Researcher: The starting design is a nanobody against a histidine kinase, or possibly one domain of it, from an Actinomycetes bacterium.

Target: MIRDIRLEVEELSTLTAELVDLATDQVQSAEQIGTVDLLALTRDVAQRARRRSGRTIDVSDGGGNSIDGFSNQLLRAVSNLVDNAIKYSPAGSSIEISVDGGSVRVRDHGPGIAEKDLPHIFERFYRSIDARSAPGSGLGLAIVADAVSRHQGTVFAANAPDGGAIVGFDLPEP

Starting design: QVQLVESGGGLVQPGRSLRLSCAASGYILNIAEMAWYRQAPGKQRELVASIRSTGYIKYADSVKGRFTISRDNGKNTVYLQMNSLKPEDTAVYYCNVNYEAYWGQGTQVTVSS

Here is the predicted structure of the unmutated complex.
Amino acid sequence: MIRDIRLEVEELSTLTAELVDLATDQVQSAEQIGTVDLLALTRDVAQRARRRSGRTIDVSDGGGNSIDGFSNQLLRAVSNLVDNAIKYSPAGSSIEISVDGGSVRVRDHGPGIAEKDLPHIFERFYRSIDARSAPGSGLGLAIVADAVSRHQGTVFAANAPDGGAIVGFDLPEP
Amino acid sequence: QVQLVESGGGLVQPGRSLRLSCAASGYILNIAEMAWYRQAPGKQRELVASIRSTGYIKYADSVKGRFTISRDNGKNTVYLQMNSLKPEDTAVYYCNVNYEAYWGQGTQVTVSS
């Protein structure tokens, strides 16, 4: 009972933080646009994720240029992609992140995404039946989609042929 | 179930042109990247060209200036215009969507006298 209440409080706290992030992103103005080095940003996110999770996270540089954008929104977007990969993949499995100019792709080695869930994974509050035992509010990928839309980009998700999921986005390059 | 259908391959003489097309059907949430890969006998599959929904394009060095990739987002179709074909371009050409996630069955291109 006490443990169940703690888990519910943690889910509410996560939901509250994610709702604040979505609201903050929606009110951000163009005057905060700057040059963003997605590779450096992603390496920062990966290093913090390694420390908190103990996971092997590899970041590869595909080349390309910096993009114009809101660095705090893109930081949250990349963080949410990585957190999603950690949450839905086996402990001890690796995570691979590819950065190529305005493109960020996060590959895990989990069970992949069920076909019925693919249309919905970027929707607010959506959680697959298989994911309901894990902590989360279903807003993490919605935060990614919102940030990417504000940058005129495209989110995507797919299953890798050899297992696992690939989730990411492409942003326009100047 | 995602399906990619390539067409436009065939046998041509050196210096001639071919146009490949690939249509994606089935459910794909978003088509971010479309690409052509090729595999010659005894060699590894290699990227030929890719195009993102943002308009960003990459070419392999061996095809720059001769090949042109394009896409029609309304039809979920990617094209590869292959000009000035050389015998070294002989391979099975594969359509690919979303960074190696979905593959077509391939279409044979043979450049021979």

Numbering runs sequentially along each chain, without an antibody scheme. How does the binder sit?

Modeller: All structures and outcomes here are computed rather than measured. The binder lies across the target's strands and adjoining loops. In CDR1, L29 rests on target P119 and F122, and N30 hydrogen-bonds to the V155 backbone. In CDR2, R52 and K58 meet an acidic patch including target D100 and E173. Binder A32, with N98 and Y99 of CDR3, surrounds target F156.

Researcher: The first round pairs Y27->D with Y56->N. Y27 grazes target L118, and Y56 lies against E173. Should binding rise or fall?

Modeller: It is predicted to rise, so both substitutions enter the running best. D27 skims target E115 and P119, N56 only brushes E173, and binder Y99 loses its hydrogen bond to S103. These sparser contacts don't explain the gain, and neither change can be credited alone.

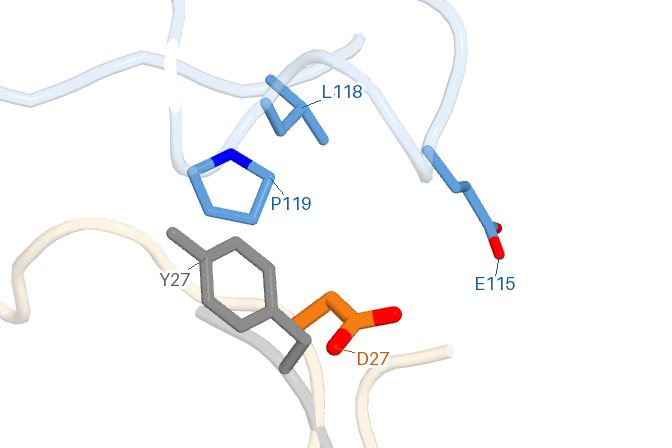
Y27->D near target E115, L118 and P119, with the old side chain gray, the new one orange and target residues blue. Here and below, any dashes link polar atoms that lie close in one sampled model; only those that persist from model to model count as bonds in the text.

Researcher: CDR1's I28 has no lasting contact with the target. Is the I28->F variant a stronger binder than the running best?

Modeller: Yes, stronger by prediction, and F28 stays. It has no consistent contact either, so any benefit may be indirect, perhaps through the loop's shape.

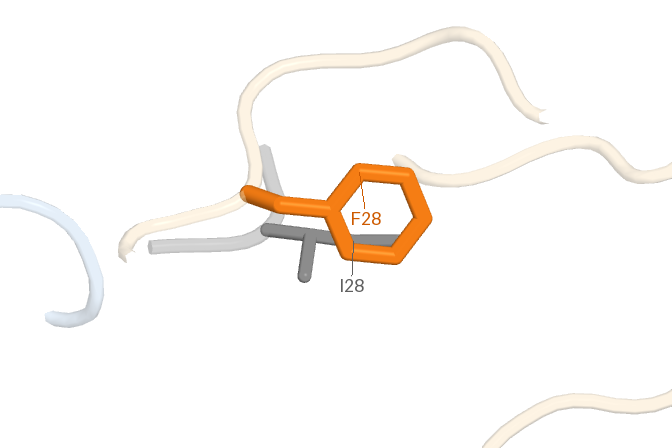
I28->F, with no target residue near enough to draw.

Researcher: R52 forms salt bridges with target D100 and E173 and lies against D170, near the positive R105. Does R52->T enhance affinity?

Modeller: No, predicted affinity is greatly diminished, and the variant cannot be placed reliably on the target. Short, neutral threonine presumably cannot replace arginine's reach and charge among those carboxylates.

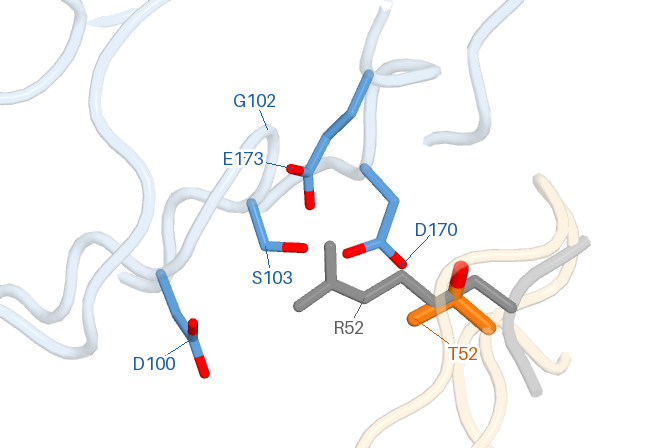
R52->T beside target D100, S103, D170 and E173.

Researcher: Next come T54->Y and E100->G. T54 sits against target D170, L171 and P172, while the binder's E100 grazes P161. Does the association become less stable?

Modeller: Yes, less stable in the prediction. Y54 spreads onto target G153 and hydrogen-bonds to T154 and the Q152 backbone, while G100 still skims P161. Binder S53 loses its bond to target T154, and N98 leaves F156. The ring may displace its neighbours, though glycine could also loosen CDR3.

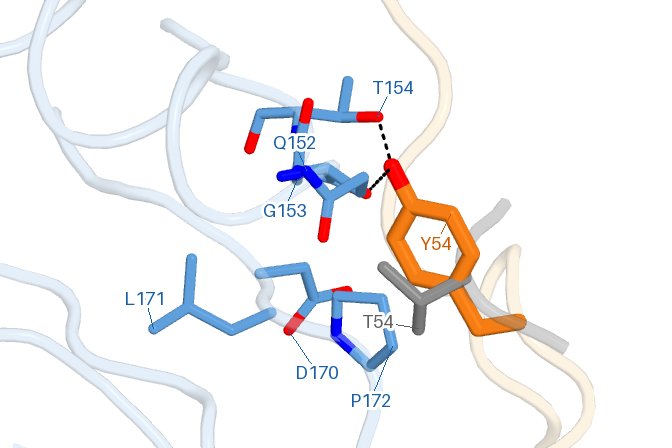
T54->Y among target Q152, G153, T154, D170, L171 and P172.

Researcher: D27 just brushes target P119. Would the reversal D27->Y be worth keeping?

Modeller: No, modelled binding declines, although Y27 settles against target E115. This isolates a preference for aspartate over tyrosine that the contacts don't account for.

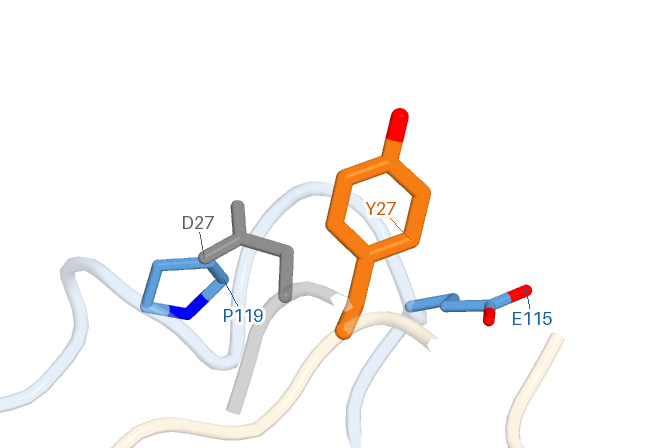
D27->Y beside target E115 and P119.

Researcher: I31 lightly touches target T154, and Y102 rests on A158. With I31->H and Y102->I, would the binder do less well?

Modeller: Yes, it is expected to bind far less well, with no dependable binding position. Losing the CDR3 ring or making position 31 more polar could be responsible.

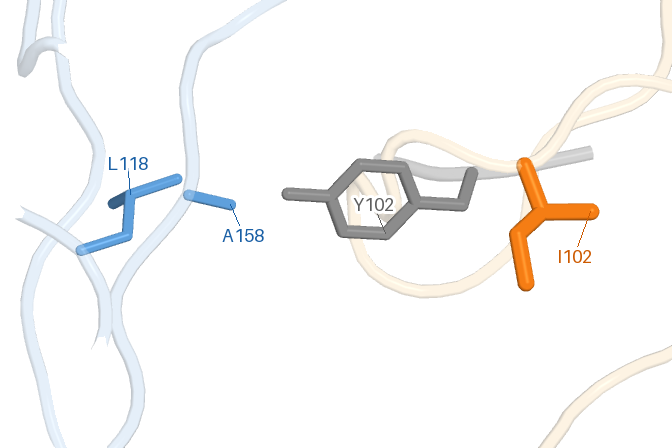
Y102->I near target L118 and A158.

Researcher: Now T54->V with Y99->W. T54 lies along target D170 to P172. Y99 contacts R105 and F156 and hydrogen-bonds to D170. Would these raise or lower binding?

Modeller: Lower it, most likely. V54 keeps threonine's neighbours, and W99 adds contact with target S103 but lacks the D170 hydrogen bond. Binder R52 trades its D100 salt bridge for one with D170. Removing both hydroxyls near an aspartate may be costly.

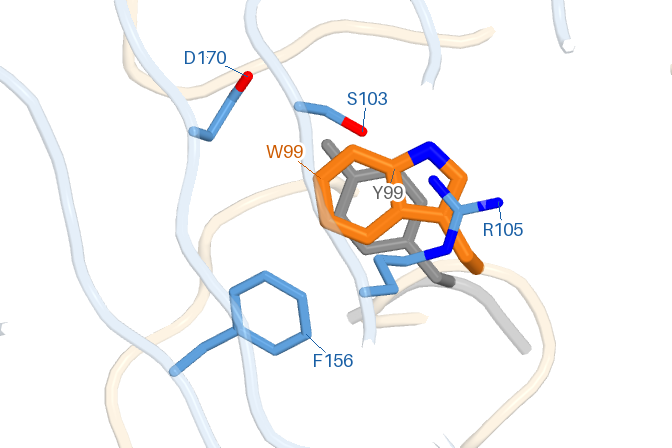
Y99->W among target S103, R105, F156 and D170.

Researcher: What about Y99->W with A32->G? Both original residues touch target F156, and Y99 also bonds to D170. Is this a stronger binder?

Modeller: No, it is predicted to be much weaker. W99 contacts target R105 and F156 without the D170 bond, G32 hardly reaches F156, and binder N98 loses that ring too. Alanine's methyl may help hold this hydrophobic cluster together.

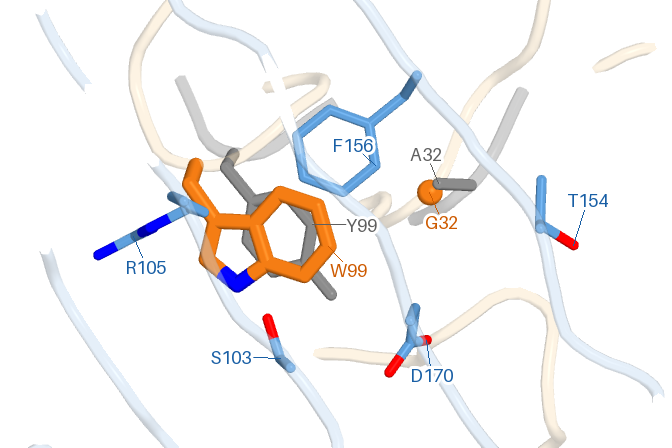
Y99->W and A32->G near target S103, R105, F156 and D170.

Researcher: Then Y99->W with N98->L, again replacing two residues that lie against target F156. Is affinity enhanced over the running best?

Modeller: Yes, computed affinity is enhanced, and both are carried forward. L98 and W99 cover target F156, and W99 also contacts S103 and R105 and hydrogen-bonds to D100. Binder L29 leaves P119 and gains a backbone hydrogen bond with A157. Leucine plausibly suits the aromatic surface better than asparagine. Tryptophan's effect may depend on its partners, but neither substitution is isolated.

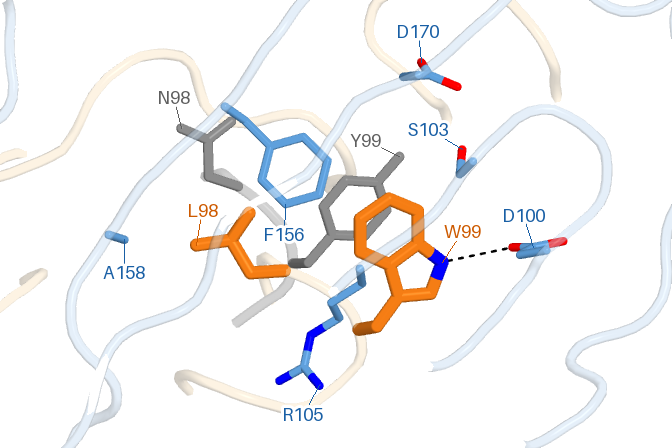
Y99->W and N98->L near target D100, S103, R105, F156 and A158.

Researcher: D27 now sits against the like-charged target E115, and A32 against F156. Do D27->Y and A32->G destabilize the association?

Modeller: Yes, the modelled complex is less stable. Y27 hydrogen-bonds to E115, but G32 scarcely meets F156, and binder R52 shifts its D170 salt bridge to D100. Relieving the apparent repulsion isn't enough, and either substitution could contribute to the decline.

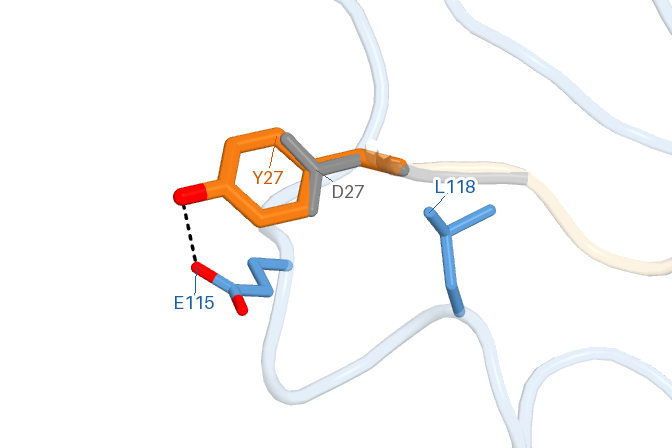
D27->Y beside target E115 and L118.

Researcher: R52 currently forms salt bridges with target D170 and E173 and hydrogen-bonds to S103 and the D100 backbone. S53 hydrogen-bonds to D170. Are R52->L and S53->K worth adopting?

Modeller: No, predicted binding declines sharply, and no trustworthy arrangement emerges. Leucine cannot make arginine's polar bonds, and a positive charge next door apparently doesn't compensate.

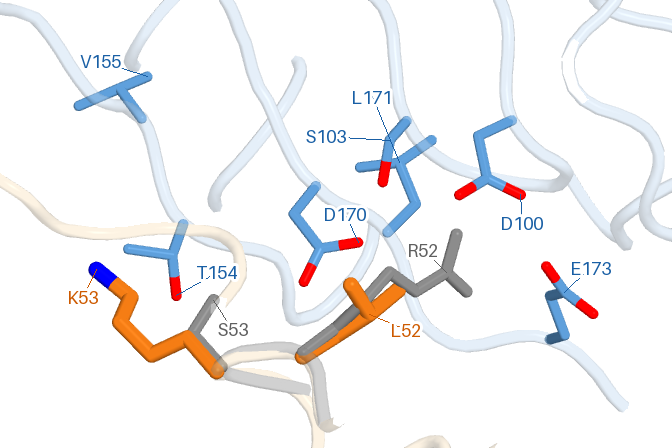
R52->L and S53->K, laid onto the earlier design's pose, near target D100, S103, D170 and E173.

Researcher: Would R52->N with S53->V, replacing the same partners of target D170, bind less well?

Modeller: Yes, far less well by prediction, and its placement is again uncertain. Asparagine is polar but short and uncharged, and valine lacks serine's hydroxyl. Losing R52 may be enough to explain it.

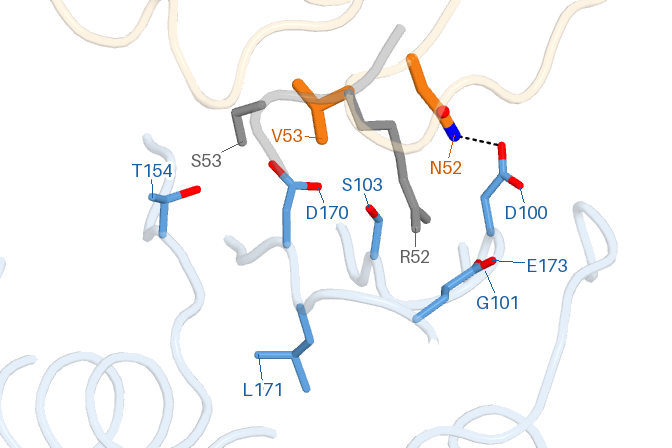
R52->N and S53->V near target D100, S103, D170 and E173.

Researcher: T54 now hydrogen-bonds to target D170. Y102 bonds to the N159 backbone and rests on P161. Which way would T54->H with Y102->F move binding?

Modeller: Steeply down, most likely. H54 hydrogen-bonds to target T154 and the D170 backbone. F102 lies along A158 to P161 without the N159 bond, and binder W99 loses its bond to D100. The broader contact probably fails to repay the disturbed hydrogen bonds.

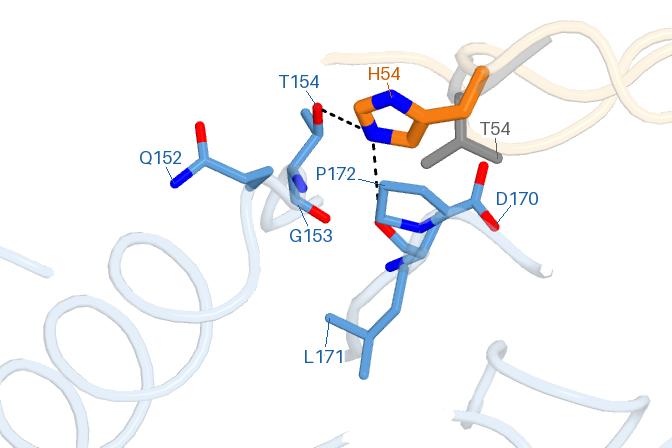
T54->H among target G153, T154, D170, L171 and P172.

Researcher: Y102->W alone replaces that partner of target N159 and P161. Is it a stronger binder?

Modeller: No, weaker in the prediction. W102 keeps both contacts and adds A160, so the contacts offer no clear reason. Tyrosine's shape may simply fit this loop better.

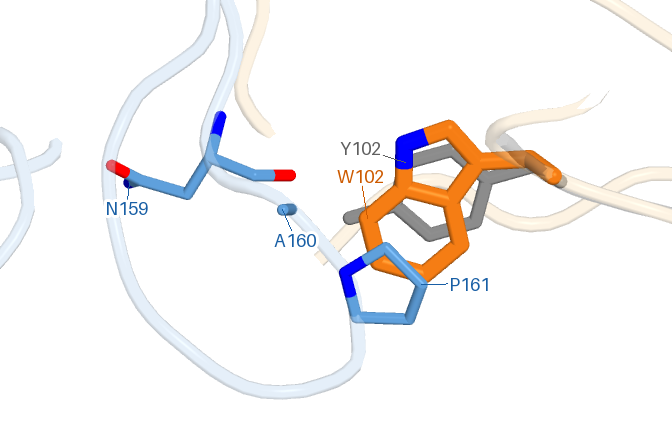
Y102->W beside target N159, A160 and P161.

Researcher: D27 lies against target E115, while F28 now grazes L118, A157 and A158. Do D27->Y and F28->I enhance affinity?

Modeller: No, expected affinity is diminished. Y27 hydrogen-bonds to E115 and I28 rests on A158. Those contacts don't explain the loss, but it agrees with the earlier single substitutions at both positions.

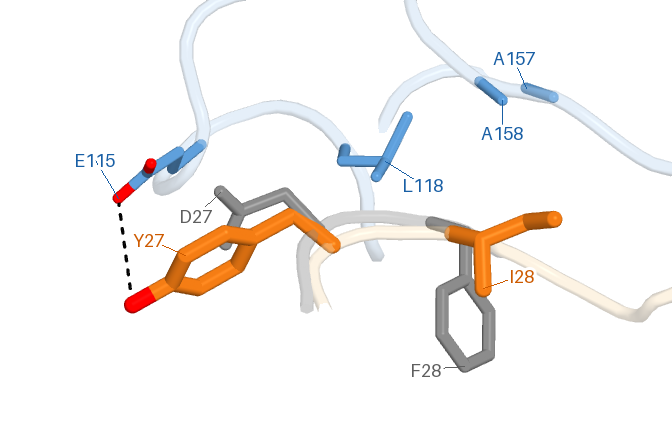
D27->Y and F28->I near target E115, L118, A157 and A158.

Researcher: D27 adjoins target E115, and N56 rests on E173. Do D27->N and N56->R make the association less stable?

Modeller: No, computed stability is about the same, and the running best stands. N27 hydrogen-bonds to E115, and R56 forms salt bridges with target D100 and E173, while binder R52 packs less against E173. The arginines may compete for one patch, or the substitutions may offset each other.

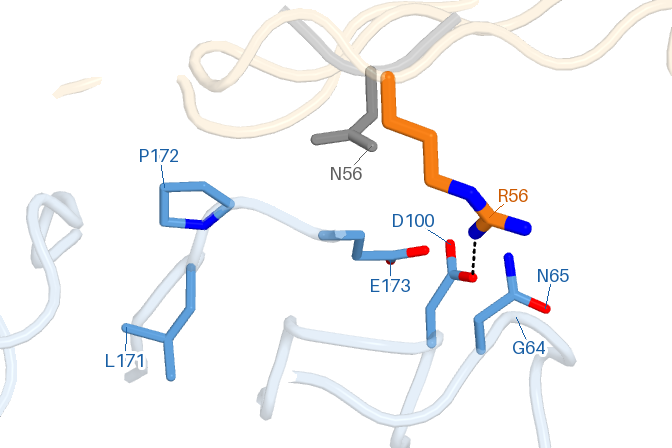
N56->R near target D100, L171, P172 and E173.

Researcher: Which design is best overall?

Modeller: The one carrying Y27->D, I28->F, Y56->N, N98->L and Y99->W. It is predicted to bind far better than the start, with a confidently modelled interface.

Final design: QVQLVESGGGLVQPGRSLRLSCAASGDFLNIAEMAWYRQAPGKQRELVASIRSTGNIKYADSVKGRFTISRDNGKNTVYLQMNSLKPEDTAVYYCNVLWEAYWGQGTQVTVSS

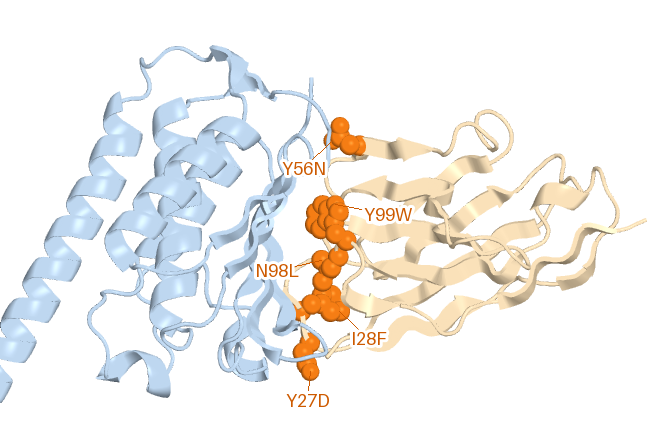
The final complex, with the target pale blue, the binder pale orange and side chains that differ from the start as orange spheres.

Researcher: What does this target want from a binder?

Modeller: The predictions favor a long, positive side chain at binder position 52, reaching into the target's D100, D170 and E173 patch. Every variant lacking that arginine fares far worse. K58 pairs with target D100, and the small hydroxyl-bearing S53 and T54 bond to D170.

Target F156 favors hydrophobic cover from binder A32 and the L98 and W99 pair, with L29 and N30 holding the same strand through its backbone. Tyrosine is preferred at binder position 102, beside the target's N159 to P161 loop, and phenylalanine over isoleucine at 28. At 27, aspartate beats tyrosine, and asparagine may serve too.

The predictions discourage replacing R52 or Y102 and, less certainly because they appear only in pairs, glycine at 32 and rings or valine at 54. Extra contacts alone are a poor guide to predicted binding here.